Mutating a minibinder against a DinB family protein

The target was a DinB family protein from Bacteroidota, possibly a single domain of it.

Target sequence: MNSKIDIHTEKIIESYDVHTSLFSKIIEGIIERDLHHFIPGSNQIPWLIGSQVQLRYEAASWMGINKKQKAEALFRNNKEVQHDITYPSVTSFNEDWKRISPILRNAILELDDEDLFTYSEKEPGKRGTFYDLLSHIIQRETNCIAMITLWRGILT

Starting binder: MDEFERELARNARVFARVFLDLFDEFEKFLNKLLKKAKKDGDSPSSKEFLESLLKRIEKFRSIAEKLKKKGDYEDFVDFYFSILNP

Computed backbone of the complex, before any changes:
Amino acid sequence: MNSKIDIHTEKIIESYDVHTSLFSKIIEGIIERDLHHFIPGSNQIPWLIGSQVQLRYEAASWMGINKKQKAEALFRNNKEVQHDITYPSVTSFNEDWKRISPILRNAILELDDEDLFTYSEKEPGKRGTFYDLLSHIIQRETNCIAMITLWRGILT
Amino acid sequence: MDEFERELARNARVFARVFLDLFDEFEKFLNKLLKKAKKDGDSPSSKEFLESLLKRIEKFRSIAEKLKKKGDYEDFVDFYFSILNP
Repeated sequence: MNSKIDIHTEKIIESYDVHTSLFSKIIEGIIERDLHHFIPGSNQIPWLIGSQVQLRYEAASWMGINKKQKAEALFRNNKEVQHDITYPSVTSFNEDWKRISPILRNAILELDDEDLFTYSEKEPGKRGTFYDLLSHIIQRETNCIAMITLWRGILT
Repeated sequence: MDEFERELARNARVFARVFLDLFDEFEKFLNKLLKKAKKDGDSPSSKEFLESLLKRIEKFRSIAEKLKKKGDYEDFVDFYFSILNP
């Protein structure tokens, strides 16, 4: 490992590691009975979970890592929750989460300032840097973890 | 203070802000359910259950406001265990 890890990379990784652990632990505690028993639009929880898994796979894809979660087709292009289908199990999502998380982590650790702060856009207002993308992903993860935690706390 | 610990504390305050925003959405949702239960003539126990969920949200809100003001890693962990094991 390069002894000069970028400070911005370190900040991303610290939140990333917290989220990696919390997300897995929180979704492992979900009981299928609770998902469907009392929540109108019962697919909200699996959709939130799969969307977070999708975001990590998409970040990896931007870095040239061509891997997809098993249910990629249900989440690509920012698809909204679909109420007439059966999403994969929480266990299936957690397997994909555990698979991509160390892979993406190692890729992030290898970034330097040029990698993080190079724009890939010619049209204003569209996208920022890769640092902005990763920061947005971290923020989305915080929101998702909080939402799932609240659903669990209310229903138990 | 360790840089890792500072980042965890920053996460705790961000989580608290997110929770406070989410409580409004959940209260709106539960109130819709309560109105429907009253309209449909559901049992008093069903209405009592929904009202208890609204009270639980208010308890969580109080905890999250404290976390937002002084959150660190231990406060964050305590908050999560408080919600997950009410």

All the structures and binding outcomes described here were computed, and none was measured in an experiment.

Round 1 changed the binder's Phe4 to Leu and Phe60 to Tyr, and predicted binding was reduced. Phe4, in helix 1, had made no steady contact, while Phe60, in helix 2, had rested on the target's Leu150 and Gly153. A hydroxyl may be unwelcome on that nonpolar surface, but the variant could not be placed reliably and neither mutation was tested alone. The starting binder remained the working design.

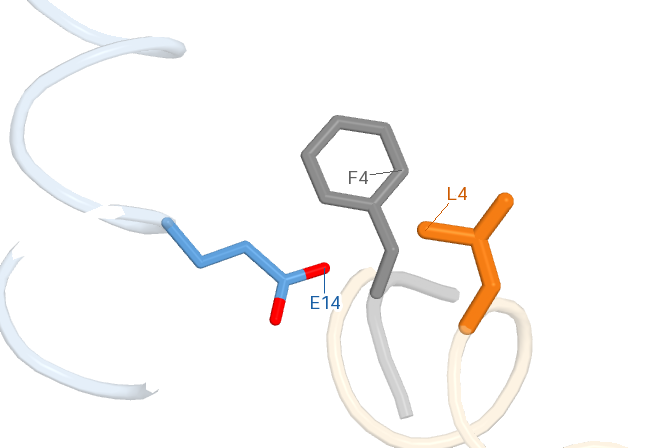
Phe4 to Leu near the target's Glu14, with the old side chain in gray, the new one in orange and target residues in blue. The close-ups each come from a single predicted structure, whose polar contacts are dashed; only those that persist from model to model count as bonds in the text.

Round 2 combined Glu7 to Gln, Glu25 to Gln, Leu53 to Ala and Leu84 to Ile. Predicted binding was greatly improved. In helix 3, Leu84 had lain against the target's Thr149 and Arg152, whereas Ile84 met Lys25 and Ile26 on another target helix. Gln7 settled on the target's Val18, and the binder's Arg10 formed a salt bridge with the target's Glu14, which Glu7 had grazed. Removing an acid near another acid may have helped. Gln25 only brushed the target, and Ala53 gave up most of the leucine's contact with the target's Ile154. The credit could not be divided, and all four mutations entered the working design.

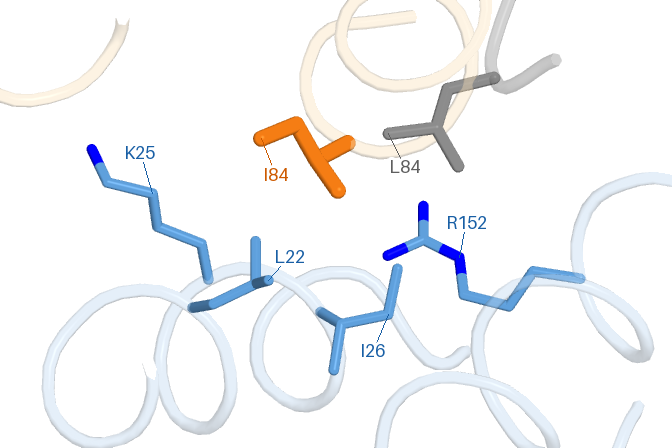
Leu84 to Ile with the target's Leu22, Lys25, Ile26 and Arg152, the old binder laid onto the new pose.

Round 3 tried Phe23 to Leu and Phe26 to Val, both in helix 1, a pair predicted to be very damaging. Leu23 kept its predecessor's contact with the target's Leu150. Phe26, however, had spread across the target's Pro40, Met147, Leu150, Trp151, Ile154 and Leu155, and valine reached only Leu150. The binder also shifted on the target. Valine was probably too small for this broad hydrophobic patch, and the pair was dropped.

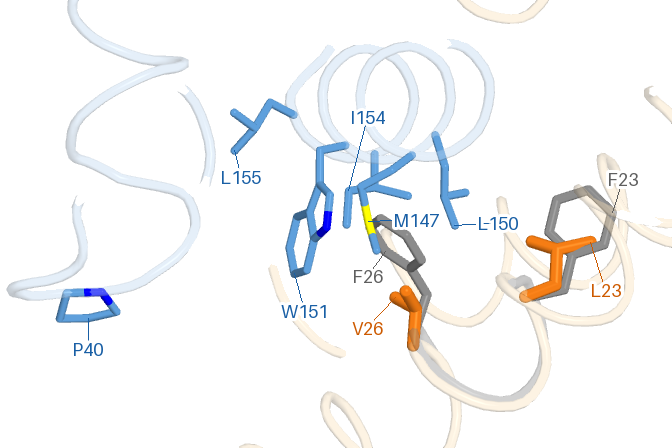
Phe26 to Val and Phe23 to Leu beside the target's Met147, Leu150, Trp151, Ile154 and Leu155.

In round 4, Asn11 to Leu and Tyr80 to Phe together improved predicted binding. Leu11, in helix 1, kept the asparagine's contact with the target's Val18 and added Ser15. In helix 3, Phe80 lost the tyrosine's hydrogen bond to the target's Thr149 but still leaned on that residue and Leu22, and now reached Ile26 and Ile145. Both mutations traded a polar group for a more hydrophobic side chain, which plausibly suited these largely nonpolar neighbors. Both were carried forward.

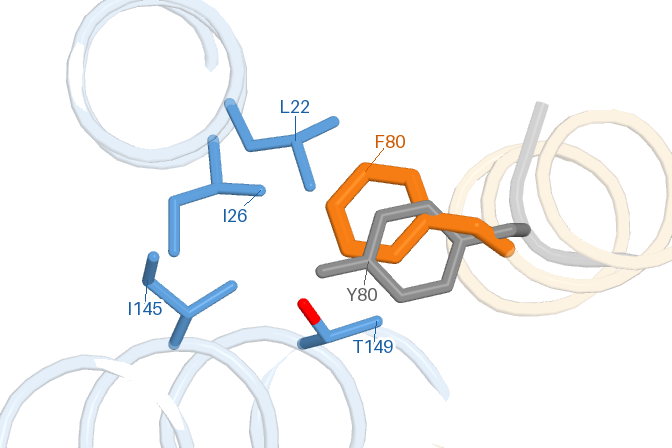
Tyr80 to Phe among the target's Leu22, Ile26, Ile145 and Thr149.

Round 5 returned to Phe23 to Leu, this time alone, and it was predicted to be advantageous. Either side chain touched the target's Leu150, so the local contacts did not explain the gain. Elsewhere, the binder's Val18 picked up the target's Ala146 and Ile84 picked up Ile26, while other contacts lapsed; perhaps the smaller residue let the helices settle differently. This pointed to Val26 as the likely problem in round 3, although the background had since changed. Leu23 joined the working design.

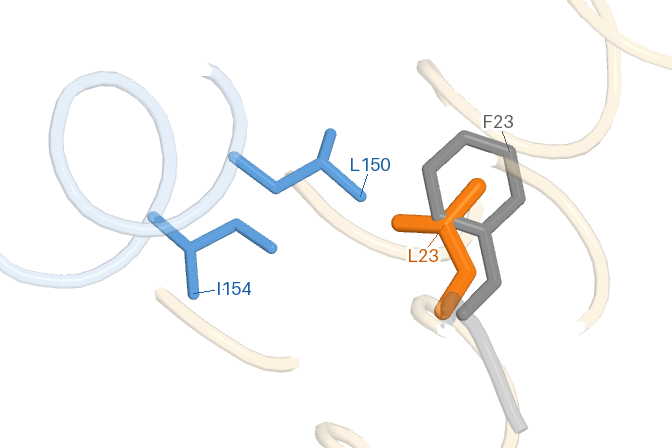
Phe23 to Leu next to the target's Leu150 and Ile154.

Round 6 changed the binder's Val18 to Asn, and predicted binding was sharply reduced. From the middle of helix 1, valine had nestled against the target's Thr142, Asn143 and Ala146. The variant had no dependable pose. Burying an amide without good hydrogen-bond partners is costly, which may be what happened here. Val18 stayed.

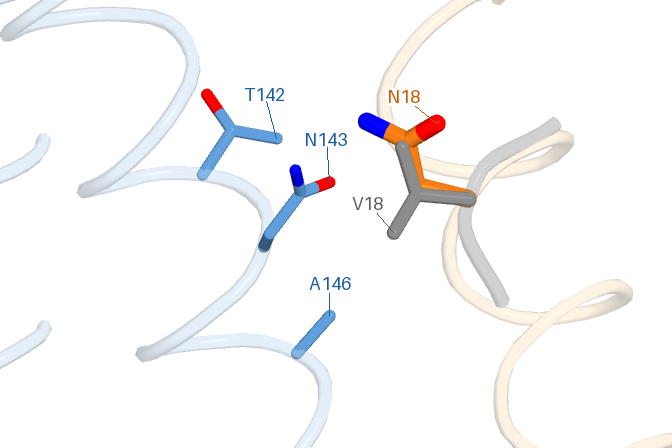
Val18 to Asn by the target's Thr142, Asn143 and Ala146, the variant laid onto the earlier design's pose.

Ile84 to Gln, in round 7, was predicted to be highly damaging. Isoleucine had by now come to touch the target's Ile26, Thr149 and Arg152, with a hydrogen bond from its backbone to Arg152. Glutamine retained only Ile26, and the binder's Tyr73 and Phe81 lost their contacts too. A flexible polar side chain seemed a poor anchor for helix 3, and isoleucine was kept.

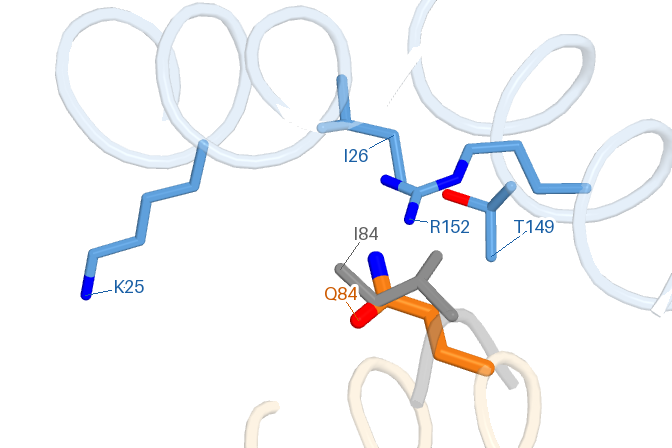
Ile84 to Gln with the target's Lys25, Ile26, Thr149 and Arg152.

Round 8 brought together Phe15 to Leu, Phe19 to Leu, Leu30 to Ile and Arg56 to Asn, and predicted binding was greatly reduced. In helix 1, Phe15 had spanned the target's His19, Leu22, Thr142, Ile145 and Ala146, but leucine held only Thr142. Leu19 lost the target's Thr149, and Ile30 left Leu155 and merely grazed Ile154. In helix 2, Asn56 kept the arginine's hydrogen bond to the target backbone at Ile154 but not at Gly153. The thinner interface probably explained the result, though no one mutation could be blamed. None was kept.

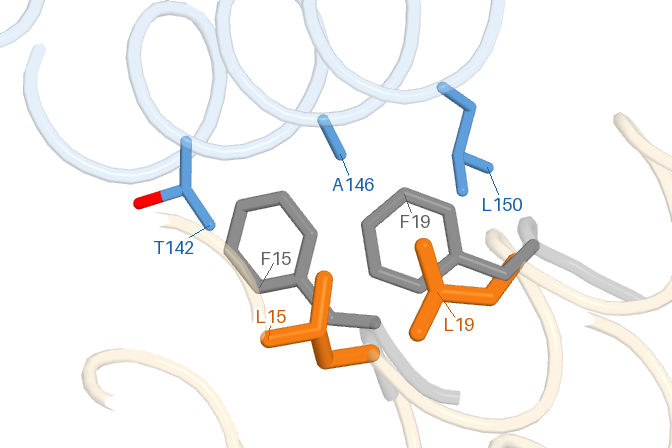
Phe15 to Leu and Phe19 to Leu with the target's Thr142, Ala146 and Leu150, the old binder laid onto the new pose.

With Phe15 to Tyr and Phe76 to Met in round 9, predicted binding was essentially unchanged. Tyr15 preserved most of the ring's packing, losing the target's Leu22 but forming a hydrogen bond to His19. Met76, in helix 3, barely reached the target's Leu22, on which Phe76 had rested. Position 15 apparently had room for a hydroxyl, though gains and losses may have canceled. The working design stayed as it was.

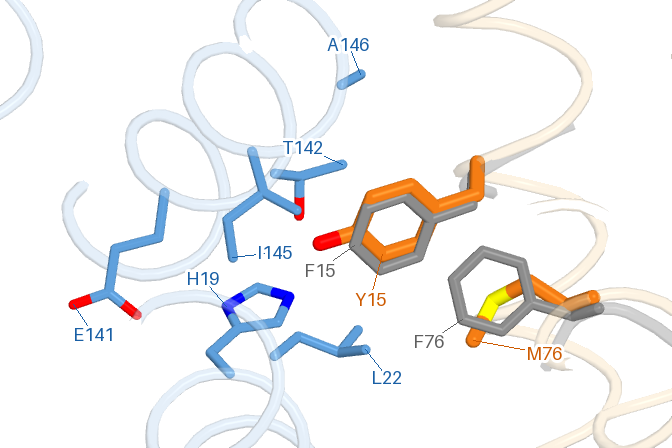
Phe15 to Tyr and Phe76 to Met near the target's His19, Leu22, Thr142, Ile145 and Ala146.

Round 10 tested Phe60 to Met, which was predicted to be severely damaging. The ring had covered the target's Gly153 and Ile154, while methionine touched only Gly153. Farther away, the binder's Phe15 lost the target's His19, Leu22 and Thr142. Glycine leaves a helix backbone exposed, and a flat, rigid ring may cover such a spot better than a flexible chain. Phe60 was retained.

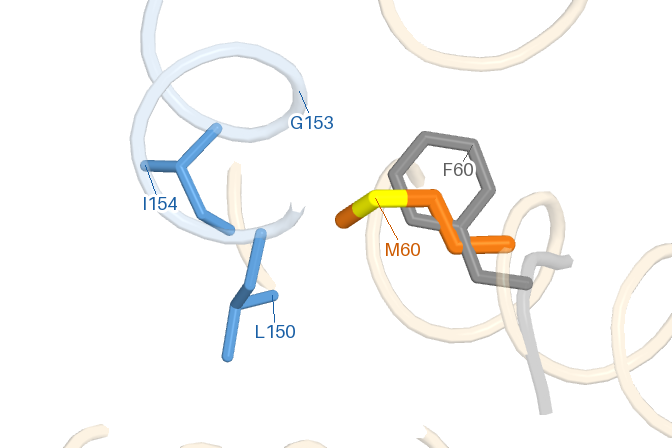
Phe60 to Met against the target's Leu150, Gly153 and Ile154.

In round 11 the binder's Val18 went to His, and predicted binding was heavily reduced. As with asparagine, no trustworthy pose emerged. Both replacements were larger and more polar than valine, so the site by the target's Thr142, Asn143 and Ala146 seemed to prefer something compact and nonpolar. Valine again stayed.

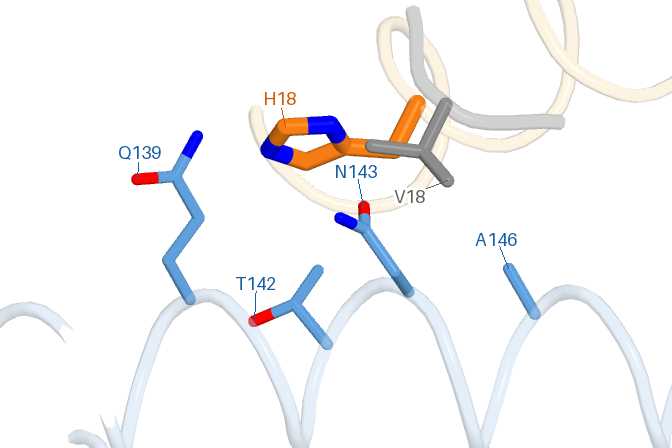
Val18 to His near the target's Gln139, Thr142, Asn143 and Ala146.

Round 12 mutated Leu30 to Arg, a change predicted to be very damaging. Leucine, late in helix 1, had packed against the target's Leu155, and arginine found no stable partner. A charged side chain likely fitted poorly at this end of the hydrophobic patch, and it was discarded.

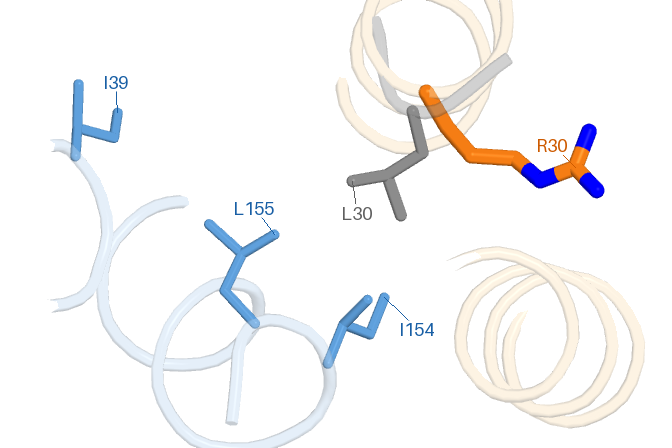
Leu30 to Arg beside the target's Ile39, Ile154 and Leu155.

Round 13 changed Ile57 to Asp in helix 2, and this was predicted to be tolerated. Both residues touched the target's Ile154. The contacts did not show why a charge was acceptable here, though the position may be open enough for the carboxylate to stay in water. With no gain, the working design kept Ile57.

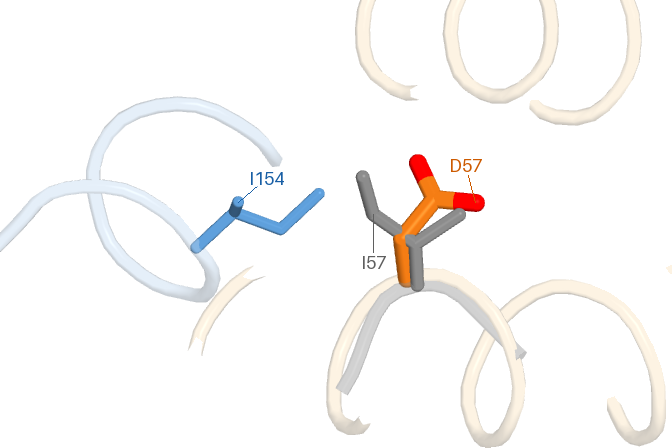
Ile57 to Asp next to the target's Ile154.

Phe26 to Tyr, in round 14, reduced predicted binding. Tyrosine still lay on the target's Leu150, Trp151 and Ile154 and made a hydrogen bond to the backbone of Met147, but it no longer packed against Met147 or Leu155. The new bond apparently did not repay the lost hydrophobic contact, so Phe26 remained.

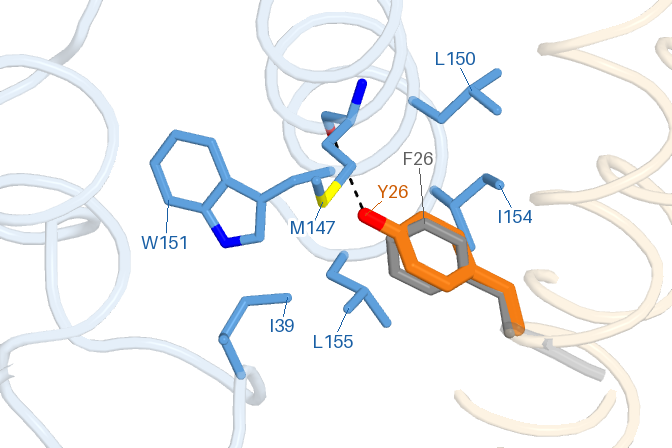
Phe26 to Tyr among the target's Met147, Leu150, Trp151, Ile154 and Leu155.

Round 15 made the mutations Gln7 to Lys, Leu23 to Phe, Phe26 to Gly and Arg56 to Pro. Predicted binding was strongly reduced, and the variant could not be placed with confidence. Gln7 had touched the target's Glu14, and Phe23 undid the change from round 5. Gly26 removed the ring from the hydrophobic patch, while Pro56 removed the side chain that bonded to the target's backbone. Glycine and proline also tend to destabilize helices. Any of these could have contributed, and all were left behind.

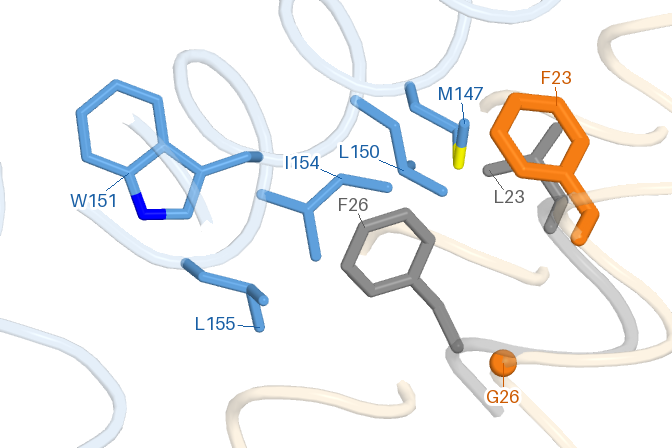
Phe26 to Gly and Leu23 to Phe with the target's Met147, Leu150, Trp151, Ile154 and Leu155.

Round 16 combined Glu3 to Ser, Phe19 to Tyr, Leu23 to Ile and Phe60 to Leu, a set predicted to be highly damaging. Position 3 had no lasting contact either way, and Ile23 still met the target's Leu150. Tyr19 lost the target's Thr149, and Leu60 kept Ile154 but uncovered Gly153. Those losses echoed rounds 8 and 10 and were plausible causes, though neither was isolated here. The set was not adopted.

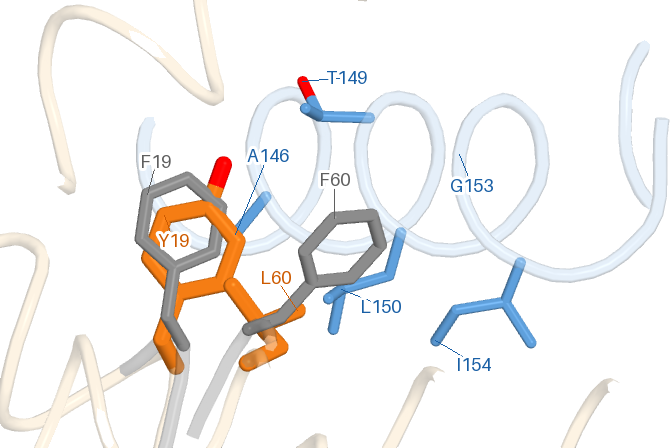
Phe19 to Tyr and Phe60 to Leu with the target's Ala146, Thr149, Leu150, Gly153 and Ile154.

The best design overall was the one from round 5, carrying Gln7, Leu11, Leu23, Gln25, Ala53, Phe80 and Ile84. Its interface was modeled with confidence, and its predicted binding was greatly improved over the start.

Final binder: MDEFERQLARLARVFARVFLDLLDQFEKFLNKLLKKAKKDGDSPSSKEFLESALKRIEKFRSIAEKLKKKGDYEDFVDFFFSIINP

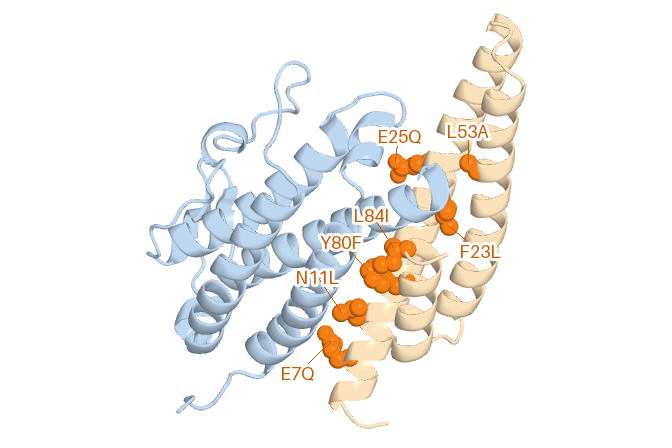
The whole final complex, with the target in pale blue, the binder in pale orange and side chains that differ from the start as orange spheres.

For this target, the predictions favored a mostly hydrophobic binder face laid along the target helix from Thr142 to Leu155. Single mutations gave the firmest guidance. They favored a compact nonpolar residue at binder position 18, leucine at 23 and 30, phenylalanine at 26 over the patch around the target's Trp151, phenylalanine at 60 over Gly153 and Ile154, and isoleucine at 84 between Ile26, Thr149 and Arg152. Combined mutations gave weaker support for aromatic rings at binder positions 15 and 19, leucine at 11, phenylalanine at 80, and arginine at 56 to bond with the target's backbone.

The predictions argued against polar or charged side chains at binder positions 18, 30 and 84, and against giving up the rings at 26 and 60. Only position 57 was seen to trade a hydrophobic residue for a charge without a predicted cost. Extra hydrogen bonds were no sure route to better predicted binding, and at position 26 unbroken hydrophobic packing appeared to be worth more.